# Tuning a nanobody against RNF181, round by round

The target is a marmot sequence from RNF181 (isoform X2), a RING-type E3 ubiquitin-protein ligase. The site combines loop residues, including Leu16, Lys41, Pro43 to Leu47, Thr76, Pro80, Leu81 and Arg83, with the helical residues Cys68, Pro71, Trp72 and Lys75.

Target sequence: MDLEDLGLVVDWDHHLPPPAAKAVVESLPRTVISGSQAELKCPVCLLEFEEQETVIEMPCHHLFHSNCILPWLSKTNSCPLCRHELPTDDDTYEEHRRDKARKQQQQHRLENLHGAMYT

The binder is a nanobody of 116 residues, which starts without a reliably predicted pose.

Starting sequence: EVQLQASGGGLVQAGGSLRLSCAASRSLSSFNIMGWYRQAPGKQRELVASIFRDGITMYPDSVKGRFAISRDNAENTVYLQMNSLKPEDTAVYYCNTREDPENNFWGQGTQVTVSS

Modelled complex:
Amino acid sequence: MDLEDLGLVVDWDHHLPPPAAKAVVESLPRTVISGSQAELKCPVCLLEFEEQETVIEMPCHHLFHSNCILPWLSKTNSCPLCRHELPTDDDTYEEHRRDKARKQQQQHRLENLHGAMYT
Amino acid sequence: EVQLQASGGGLVQAGGSLRLSCAASRSLSSFNIMGWYRQAPGKQRELVASIFRDGITMYPDSVKGRFAISRDNAENTVYLQMNSLKPEDTAVYYCNTREDPENNFWGQGTQVTVSS
Repeated sequence: MDLEDLGLVVDWDHHLPPPAAKAVVESLPRTVISGSQAELKCPVCLLEFEEQETVIEMPCHHLFHSNCILPWLSKTNSCPLCRHELPTDDDTYEEHRRDKARKQQQQHRLENLHGAMYT
Repeated sequence: EVQLQASGGGLVQAGGSLRLSCAASRSLSSFNIMGWYRQAPGKQRELVASIFRDGITMYPDSVKGRFAISRDNAENTVYLQMNSLKPEDTAVYYCNTREDPENNFWGQGTQVTVSS
């Protein structure tokens, strides 16, 4: 008996998104900390980066210690600070994410049309 | 401004357990990240547990499986359950809560001493 037979279909609106895709995580840029970057803090641990330390940069440009962000991305696909999402290897979640984006785009268009009608 | 009051430290034998509490003066739901840190004499402060708004917890390998962070939003309190304590866990333990890196708050430390 699989999870679907038990009524355990994932409700992604009320479930933590799946881990980021392994290939995507492995390809994240590594950045060497220099200059004023050493005054920045890792958002996960709140400890400062050290000069010449290699850190991981998310597409949202937030920087993290590798020991902080890699365990996080093994649990869910987003930036811990701004929630920018990476792709996952879970096809059902990726379809949910695409559907959510379409609904948000439709709502935004309706709001813009509504405002234009009253100006 | 947030005030954090940590308690529950003390002297315990190796293999024993302690539970630390950190009571906040504001609703915990206003914070993105809550955490426990420790600092032993002559060492840098280190993170030992974090809990995020969405419920994700994170631990360094040195305490994974032995320590558990949790929260009780009704009591505005964050907890650290420490099991299987080792002499290496001896340190002053601090709690921290934050909305973002620039608006973070520290509690006073509570001493944990693990005797061999």

Every structure and binding effect here is computed, not measured. Residues are numbered sequentially along each chain, not by an antibody scheme. Each round mutates the nanobody and compares it with the reference, the best design so far. A mutation carries forward only if its variant becomes the reference.

## Round 1: Arg98 to Ala

Q: Arg98 sits in CDR3, with no contacts we can assign while the pose is uncertain. Does mutating it to Ala damage binding?

A: It doesn't; predicted binding improves greatly, and this variant becomes the reference. The nanobody now has a defined pose in which Ala98 just grazes target Leu46. So light a contact suggests that the benefit comes from removing a long, charged side chain that was in the way.

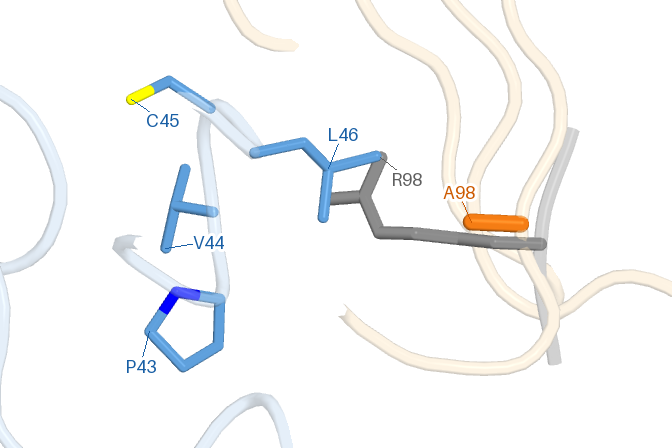
Arg98 to Ala near target Pro43, Val44, Cys45 and Leu46, with the old side chain gray, the new one orange and target residues blue. Here and below, any dashes link polar atoms that lie close in one sampled model; some don't hold up in repeat predictions, and the text doesn't count them.

## Round 2: Ser50 to Gly

Q: Ser50 in CDR2 brushes target Val44. Is Ser50 to Gly likely to hurt the interaction?

A: Yes, it is predicted to hurt. Gly50 makes no consistent target contact, although binder Pro101 picks up target Lys41. The lost touch is small, so glycine may also loosen the backbone leading into CDR2.

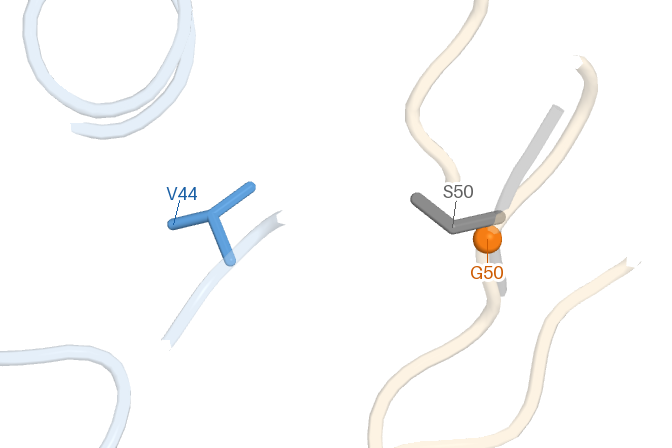
Ser50 to Gly beside target Val44.

## Round 3: Asp54 to Tyr

Q: Asp54 in CDR2 rests against target Leu16 and forms a salt bridge with target Arg83. What is the impact of Asp54 to Tyr?

A: Predicted binding strength drops sharply. Tyr54 lies against both residues and hydrogen-bonds to Arg83, while binder Pro101 and Glu102 reach target Lys41. But the salt bridge is gone, and binder Arg53 now sits near the equally positive Arg83. The negative charge probably matters more than the added contacts.

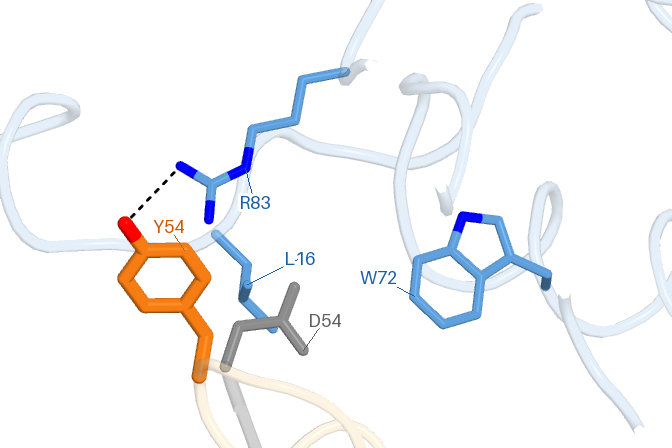
Asp54 to Tyr with target Leu16, Trp72 and Arg83.

## Round 4: Ile56 to Trp

Q: Ile56 in CDR2 nestles against target Leu16, Trp72 and Thr76. Is Ile56 to Trp likely to reinforce the interaction?

A: No, the prediction has it badly undermined. Trp56 keeps Trp72 but trades the other two for target Pro71 and Lys75. Binder Met58 leaves Trp72 and Lys75 for target Cys68. The large ring seems not to fit isoleucine's spot and to displace its neighbor.

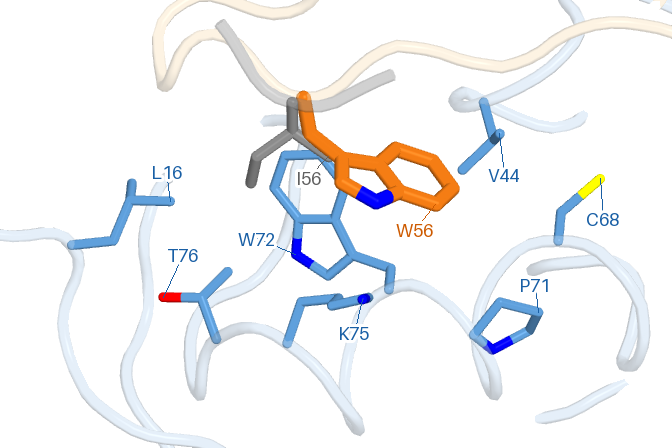
Ile56 to Trp among target Leu16, Pro71, Trp72, Lys75 and Thr76.

## Round 5: Phe52 to Met

Q: Phe52 in CDR2 lies against target Val44 and Trp72. Does Phe52 to Met weaken or strengthen the association?

A: It weakens it in the model. Met52 keeps Trp72 but exchanges Val44 for target Pro80. Binder Asn32 gains contacts with target Leu81 and Arg83, while binder Ile33 and Tyr37 lose their packing on target Leu46 and Leu47. A flexible chain probably fills this hydrophobic space less well than a flat ring.

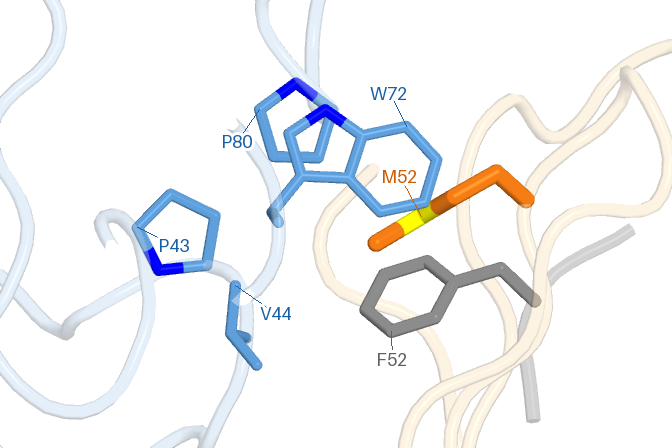
Phe52 to Met with target Pro43, Val44, Trp72 and Pro80.

## Round 6: Met58 to Gln

Q: Met58 in CDR2 covers target Pro71, Trp72 and Lys75. Does Met58 to Gln damage binding?

A: It does; predicted binding suffers heavily. Gln58 hydrogen-bonds to the backbone of target Cys68 but gives up all of that packing. Glutamine is close to methionine in length, so its polarity is the likely problem.

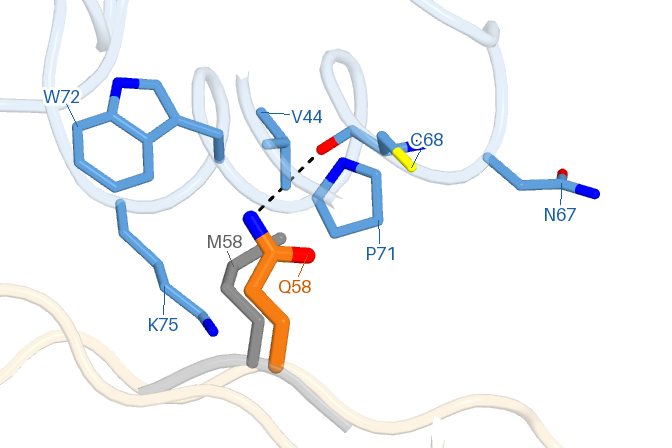
Met58 to Gln near target Cys68, Pro71, Trp72 and Lys75.

## Round 7: Met58 to Leu

Q: Would Met58 to Leu, on the same patch of target Pro71, Trp72 and Lys75, hurt the interaction?

A: No, it is predicted to stay about the same, and the reference keeps Met58. Leu58 touches the same residues. Set beside glutamine, this suggests that the position needs a medium-sized hydrophobic side chain, with no special role for the sulfur.

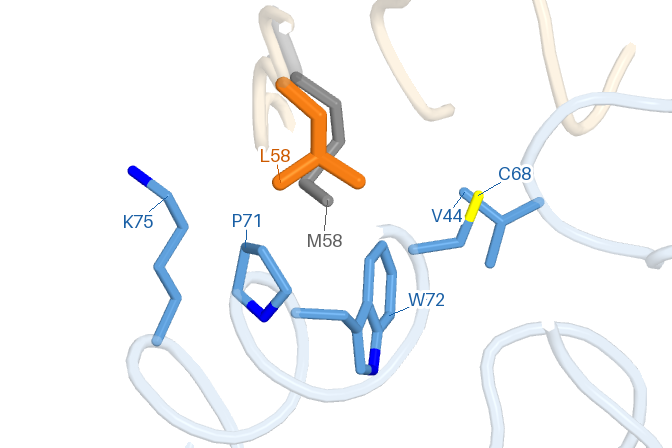
Met58 to Leu near target Pro71, Trp72 and Lys75.

## Round 8: Ile33 to Arg

Q: Ile33 in CDR1 leans on target Leu46. How does Ile33 to Arg affect binding strength?

A: Predicted binding strength increases, and this variant, which retains Ala98, becomes the reference. Arg33 still leans on Leu46 and adds a hydrogen bond to the backbone of target Val44. Arginine plausibly suits this loop because its hydrocarbon stem can pack while its tip donates a hydrogen bond.

Other contacts move too. Binder Asn104 meets target Leu46, and binder Arg53 settles against target Arg83 despite their like charges. Binder Tyr37, Asp54 and Met58 let go of target Leu47, Leu16 and Lys75, respectively.

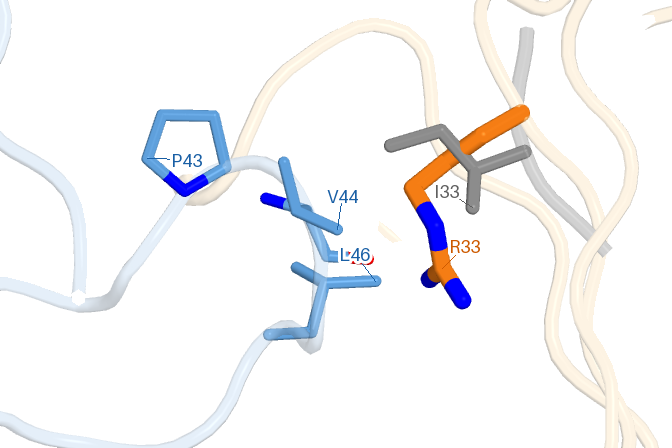
Ile33 to Arg beside target Pro43, Val44 and Leu46.

## Round 9: Asp54 to Leu

Q: In this reference, Asp54 holds its salt bridge with target Arg83. Is Asp54 to Leu likely to reinforce the interaction?

A: No, it is expected to undermine it severely. Leu54 presses against target Leu16 and Arg83, but cannot pair with the charge. Binder Asn32 also loses its hydrogen bonds to target Arg83 and the Pro80 backbone. As with tyrosine, extra packing appears to be a poor trade for the salt bridge.

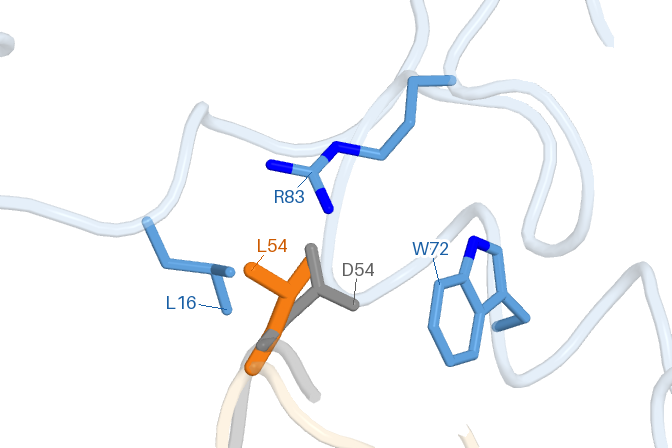
Asp54 to Leu with target Leu16, Trp72 and Arg83.

## Round 10: Ile56 to Tyr

Q: Ile56 now touches target Leu16, Trp72, Lys75 and Thr76. Does Ile56 to Tyr weaken or strengthen the association?

A: It weakens the predicted association greatly. The variant has no dependable pose, so there are no new contacts to read. Together with tryptophan, the result suggests that aromatic rings are too bulky here.

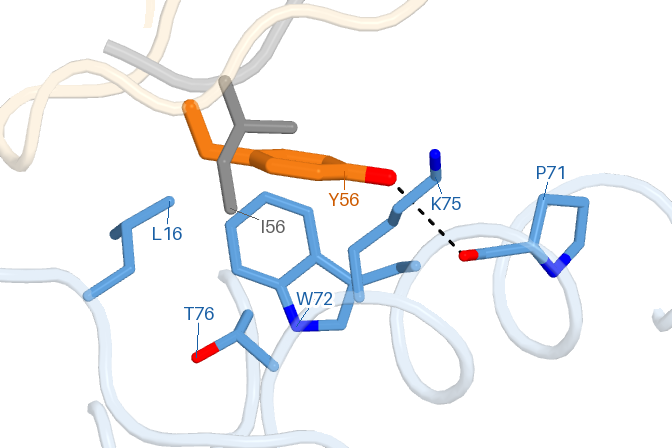
Ile56 to Tyr with target Leu16, Pro71, Trp72, Lys75 and Thr76.

## Round 11: Ala98 to Glu

Q: Ala98 only grazes target Leu46. Does Ala98 to Glu damage binding?

A: It does; computed binding suffers badly. The pose shifts, and Glu98 makes only faint contact with target Pro43 and Leu46. Both charges have now fared worse than alanine, so added size or an unpaired charge on this nonpolar surface could be responsible.

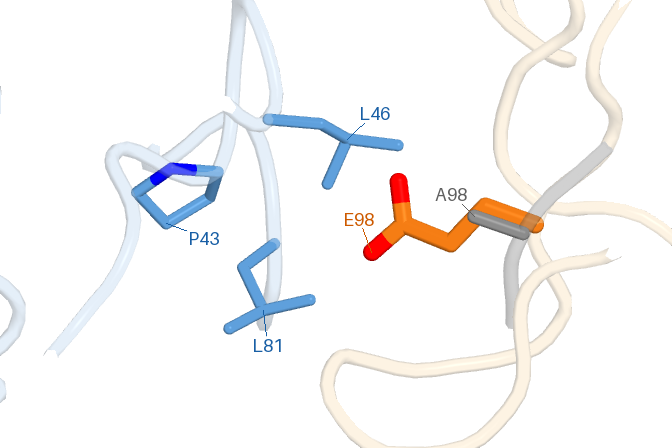
Ala98 to Glu near target Pro43, Leu46 and Leu81.

## Round 12: Asn96 to Tyr

Q: Asn96, at the base of CDR3, also lightly touches target Leu46. Is Asn96 to Tyr likely to hurt the interaction?

A: Yes, the model has it hurting a great deal. Tyr96 does pack against Leu46, and binder Arg33 gains a hydrogen bond to the target Pro43 backbone. However, binder Asn104 loses Leu46, binder Phe52 loses target Val44 and binder Arg53 comes off target Arg83. The ring may win its own contact by wedging others apart.

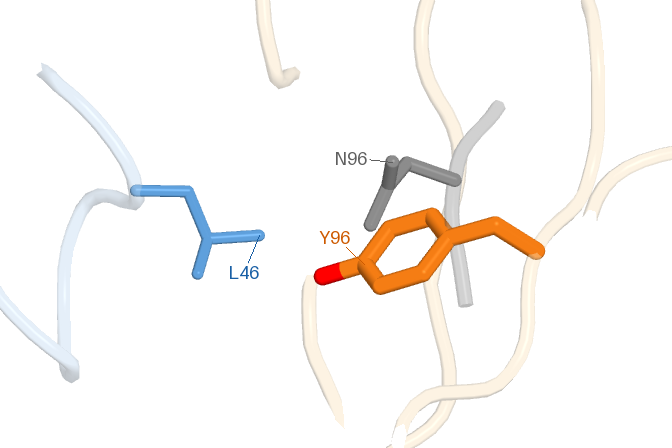
Asn96 to Tyr beside target Leu46.

## Round 13: Asn96 to Trp

Q: What impact does Asn96 to Trp have, at that same light contact with target Leu46?

A: Predicted binding strength falls steeply, and no trustworthy pose emerges. Contacts cannot explain the result, but both it and the tyrosine result fit a shortage of room at this position.

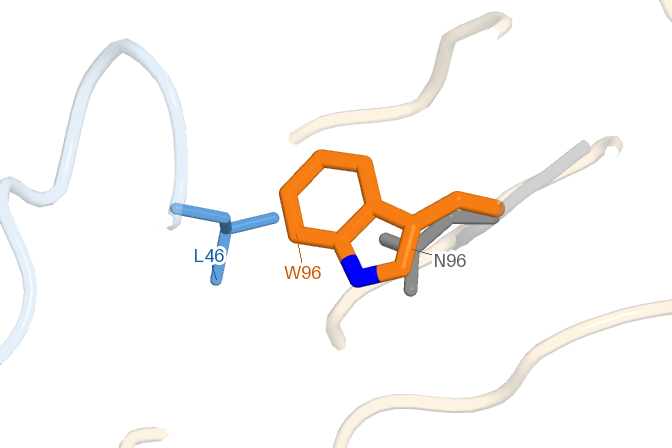
Asn96 to Trp beside target Leu46, with the variant laid onto the reference pose.

## Round 14: Phe52 to Met, with Arg33 present

Q: Phe52 still lies against target Val44 and Trp72. With Arg33 in the binder, is Phe52 to Met likely to reinforce the interaction?

A: No, it is predicted to undermine it greatly. Met52 holds only Trp72. Binder Tyr37 and Asp54 add some packing, but binder Asn32 loses its hydrogen bond to the target Pro80 backbone. Methionine misses Val44 in both backgrounds, which points to the value of spanning Val44 and Trp72 together.

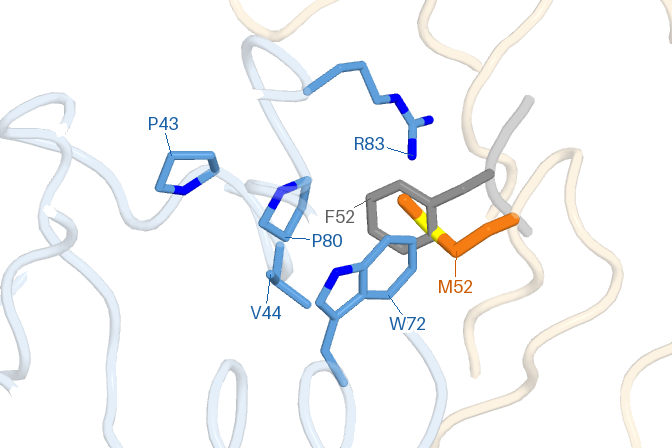
Phe52 to Met with target Val44, Trp72, Pro80 and Arg83.

## Round 15: Phe52 to Asn

Q: Does Phe52 to Asn, at the same contact with target Val44 and Trp72, weaken or strengthen the association?

A: It weakens it greatly in the prediction. Asn52 reaches only Trp72, and binder Asn32 loses its hydrogen bonds to target Pro80 and Arg83. A short polar side chain seems unable to replace the ring's broad hydrophobic face.

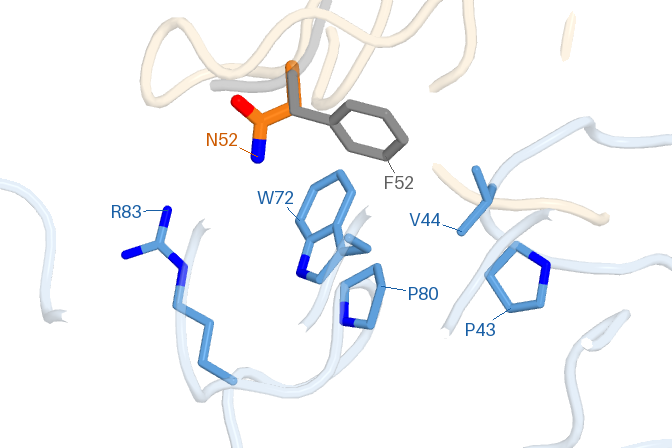
Phe52 to Asn with target Val44, Trp72, Pro80 and Arg83.

## Round 16: Phe52 to Lys

Q: Does replacing Phe52 with Lys, again next to target Val44 and Trp72, damage binding?

A: It does; predicted binding suffers severely, and the pose becomes uncertain. Like methionine and asparagine, lysine lacks the ring, and it would probably also put a charge into a nonpolar space.

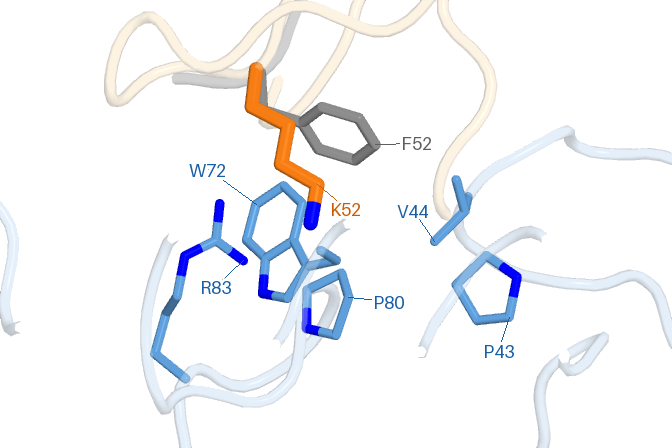
Phe52 to Lys near target Val44 and Trp72, with the variant laid onto the reference pose.

## Round 17: Ile56 to Phe

Q: Is Ile56 to Phe likely to hurt the interaction where isoleucine meets target Leu16, Trp72, Lys75 and Thr76?

A: Yes, it is expected to hurt badly, and the model finds no convincing pose. Phenylalanine is hydrophobic and lacks tyrosine's hydroxyl, so ring size and shape are the likeliest common problem for the aromatics tried here.

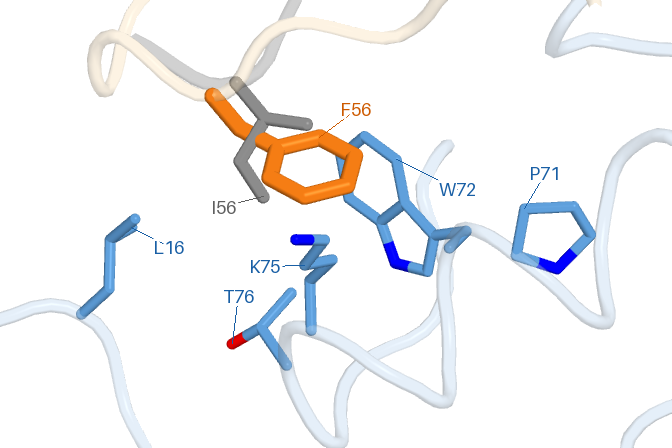
Ile56 to Phe with target Leu16, Pro71, Trp72, Lys75 and Thr76.

## Round 18: Ala98 to Leu

Q: Ala98 makes just a glancing contact with target Leu46. What is the impact of Ala98 to Leu?

A: Computed binding strength decreases sharply. Leu98 packs against Leu46, and binder Asn32 and Tyr37 gain contacts, but binder Pro101 loses target Pro43 and binder Arg53 comes off target Arg83. Since leucine is uncharged, size best explains why it, arginine and glutamate all trail alanine.

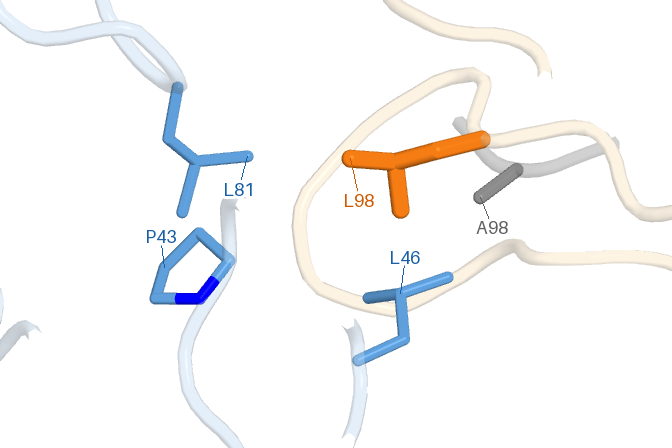
Ala98 to Leu near target Pro43, Leu46 and Leu81.

## Round 19: Asp54 to Gln

Q: Asp54 pairs with target Arg83. Is Asp54 to Gln likely to reinforce the interaction?

A: No, it is predicted to undermine it, though less than leucine does. Gln54 rests on target Leu16 without the salt bridge, and binder Arg53 again stops packing against Arg83. Polarity alone apparently cannot stand in for a negative charge.

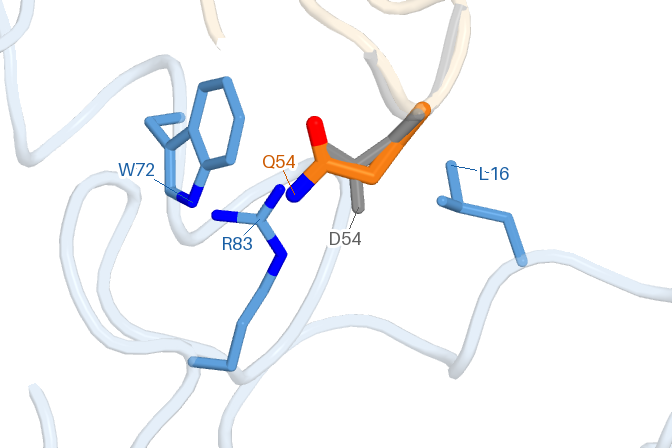
Asp54 to Gln with target Leu16, Trp72 and Arg83.

## The final design

The best design is the round 8 variant, carrying Arg98 to Ala and Ile33 to Arg. It is predicted to bind far better than the start, with a confidently modelled interface.

Final sequence: EVQLQASGGGLVQAGGSLRLSCAASRSLSSFNRMGWYRQAPGKQRELVASIFRDGITMYPDSVKGRFAISRDNAENTVYLQMNSLKPEDTAVYYCNTAEDPENNFWGQGTQVTVSS

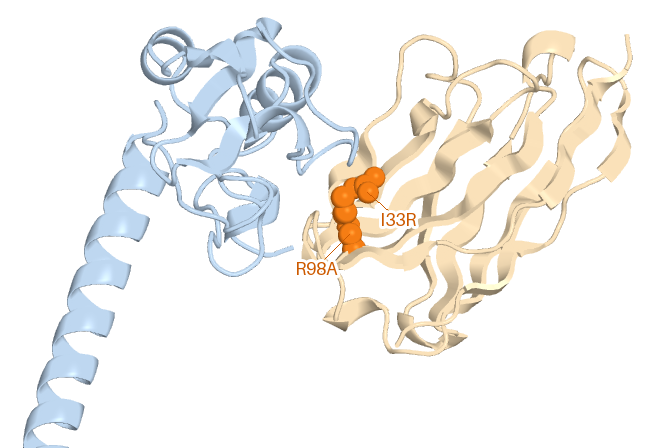
The final complex, with the target pale blue, the binder pale orange and the side chains that differ from the start as orange spheres.

## What this target wants

The predictions favor a hydrophobic CDR2 face around target Trp72. That means an aromatic ring at binder position 52 to span target Val44 and Trp72, compact isoleucine at 56, and methionine or leucine at 58. Beside this face, they favor aspartate at 54 to pair with target Arg83, which binder Asn32 also hydrogen-bonds.

Along the target loop from Pro43 to Leu46, they favor arginine at 33, combining packing with a backbone hydrogen bond. Binder Tyr37 hydrogen-bonds to the target Cys45 backbone, and binder Leu47, Pro101 and Asn104 add packing, though none of these is tested by mutation. Position 98 does best as a small alanine.

The predictions argue against aromatics at 56 or 96, larger side chains at 98, glycine at 50, polar replacements at 52 or 58, and losing the charge at 54. On this surface, a bigger side chain that gains a contact often costs its neighbors theirs.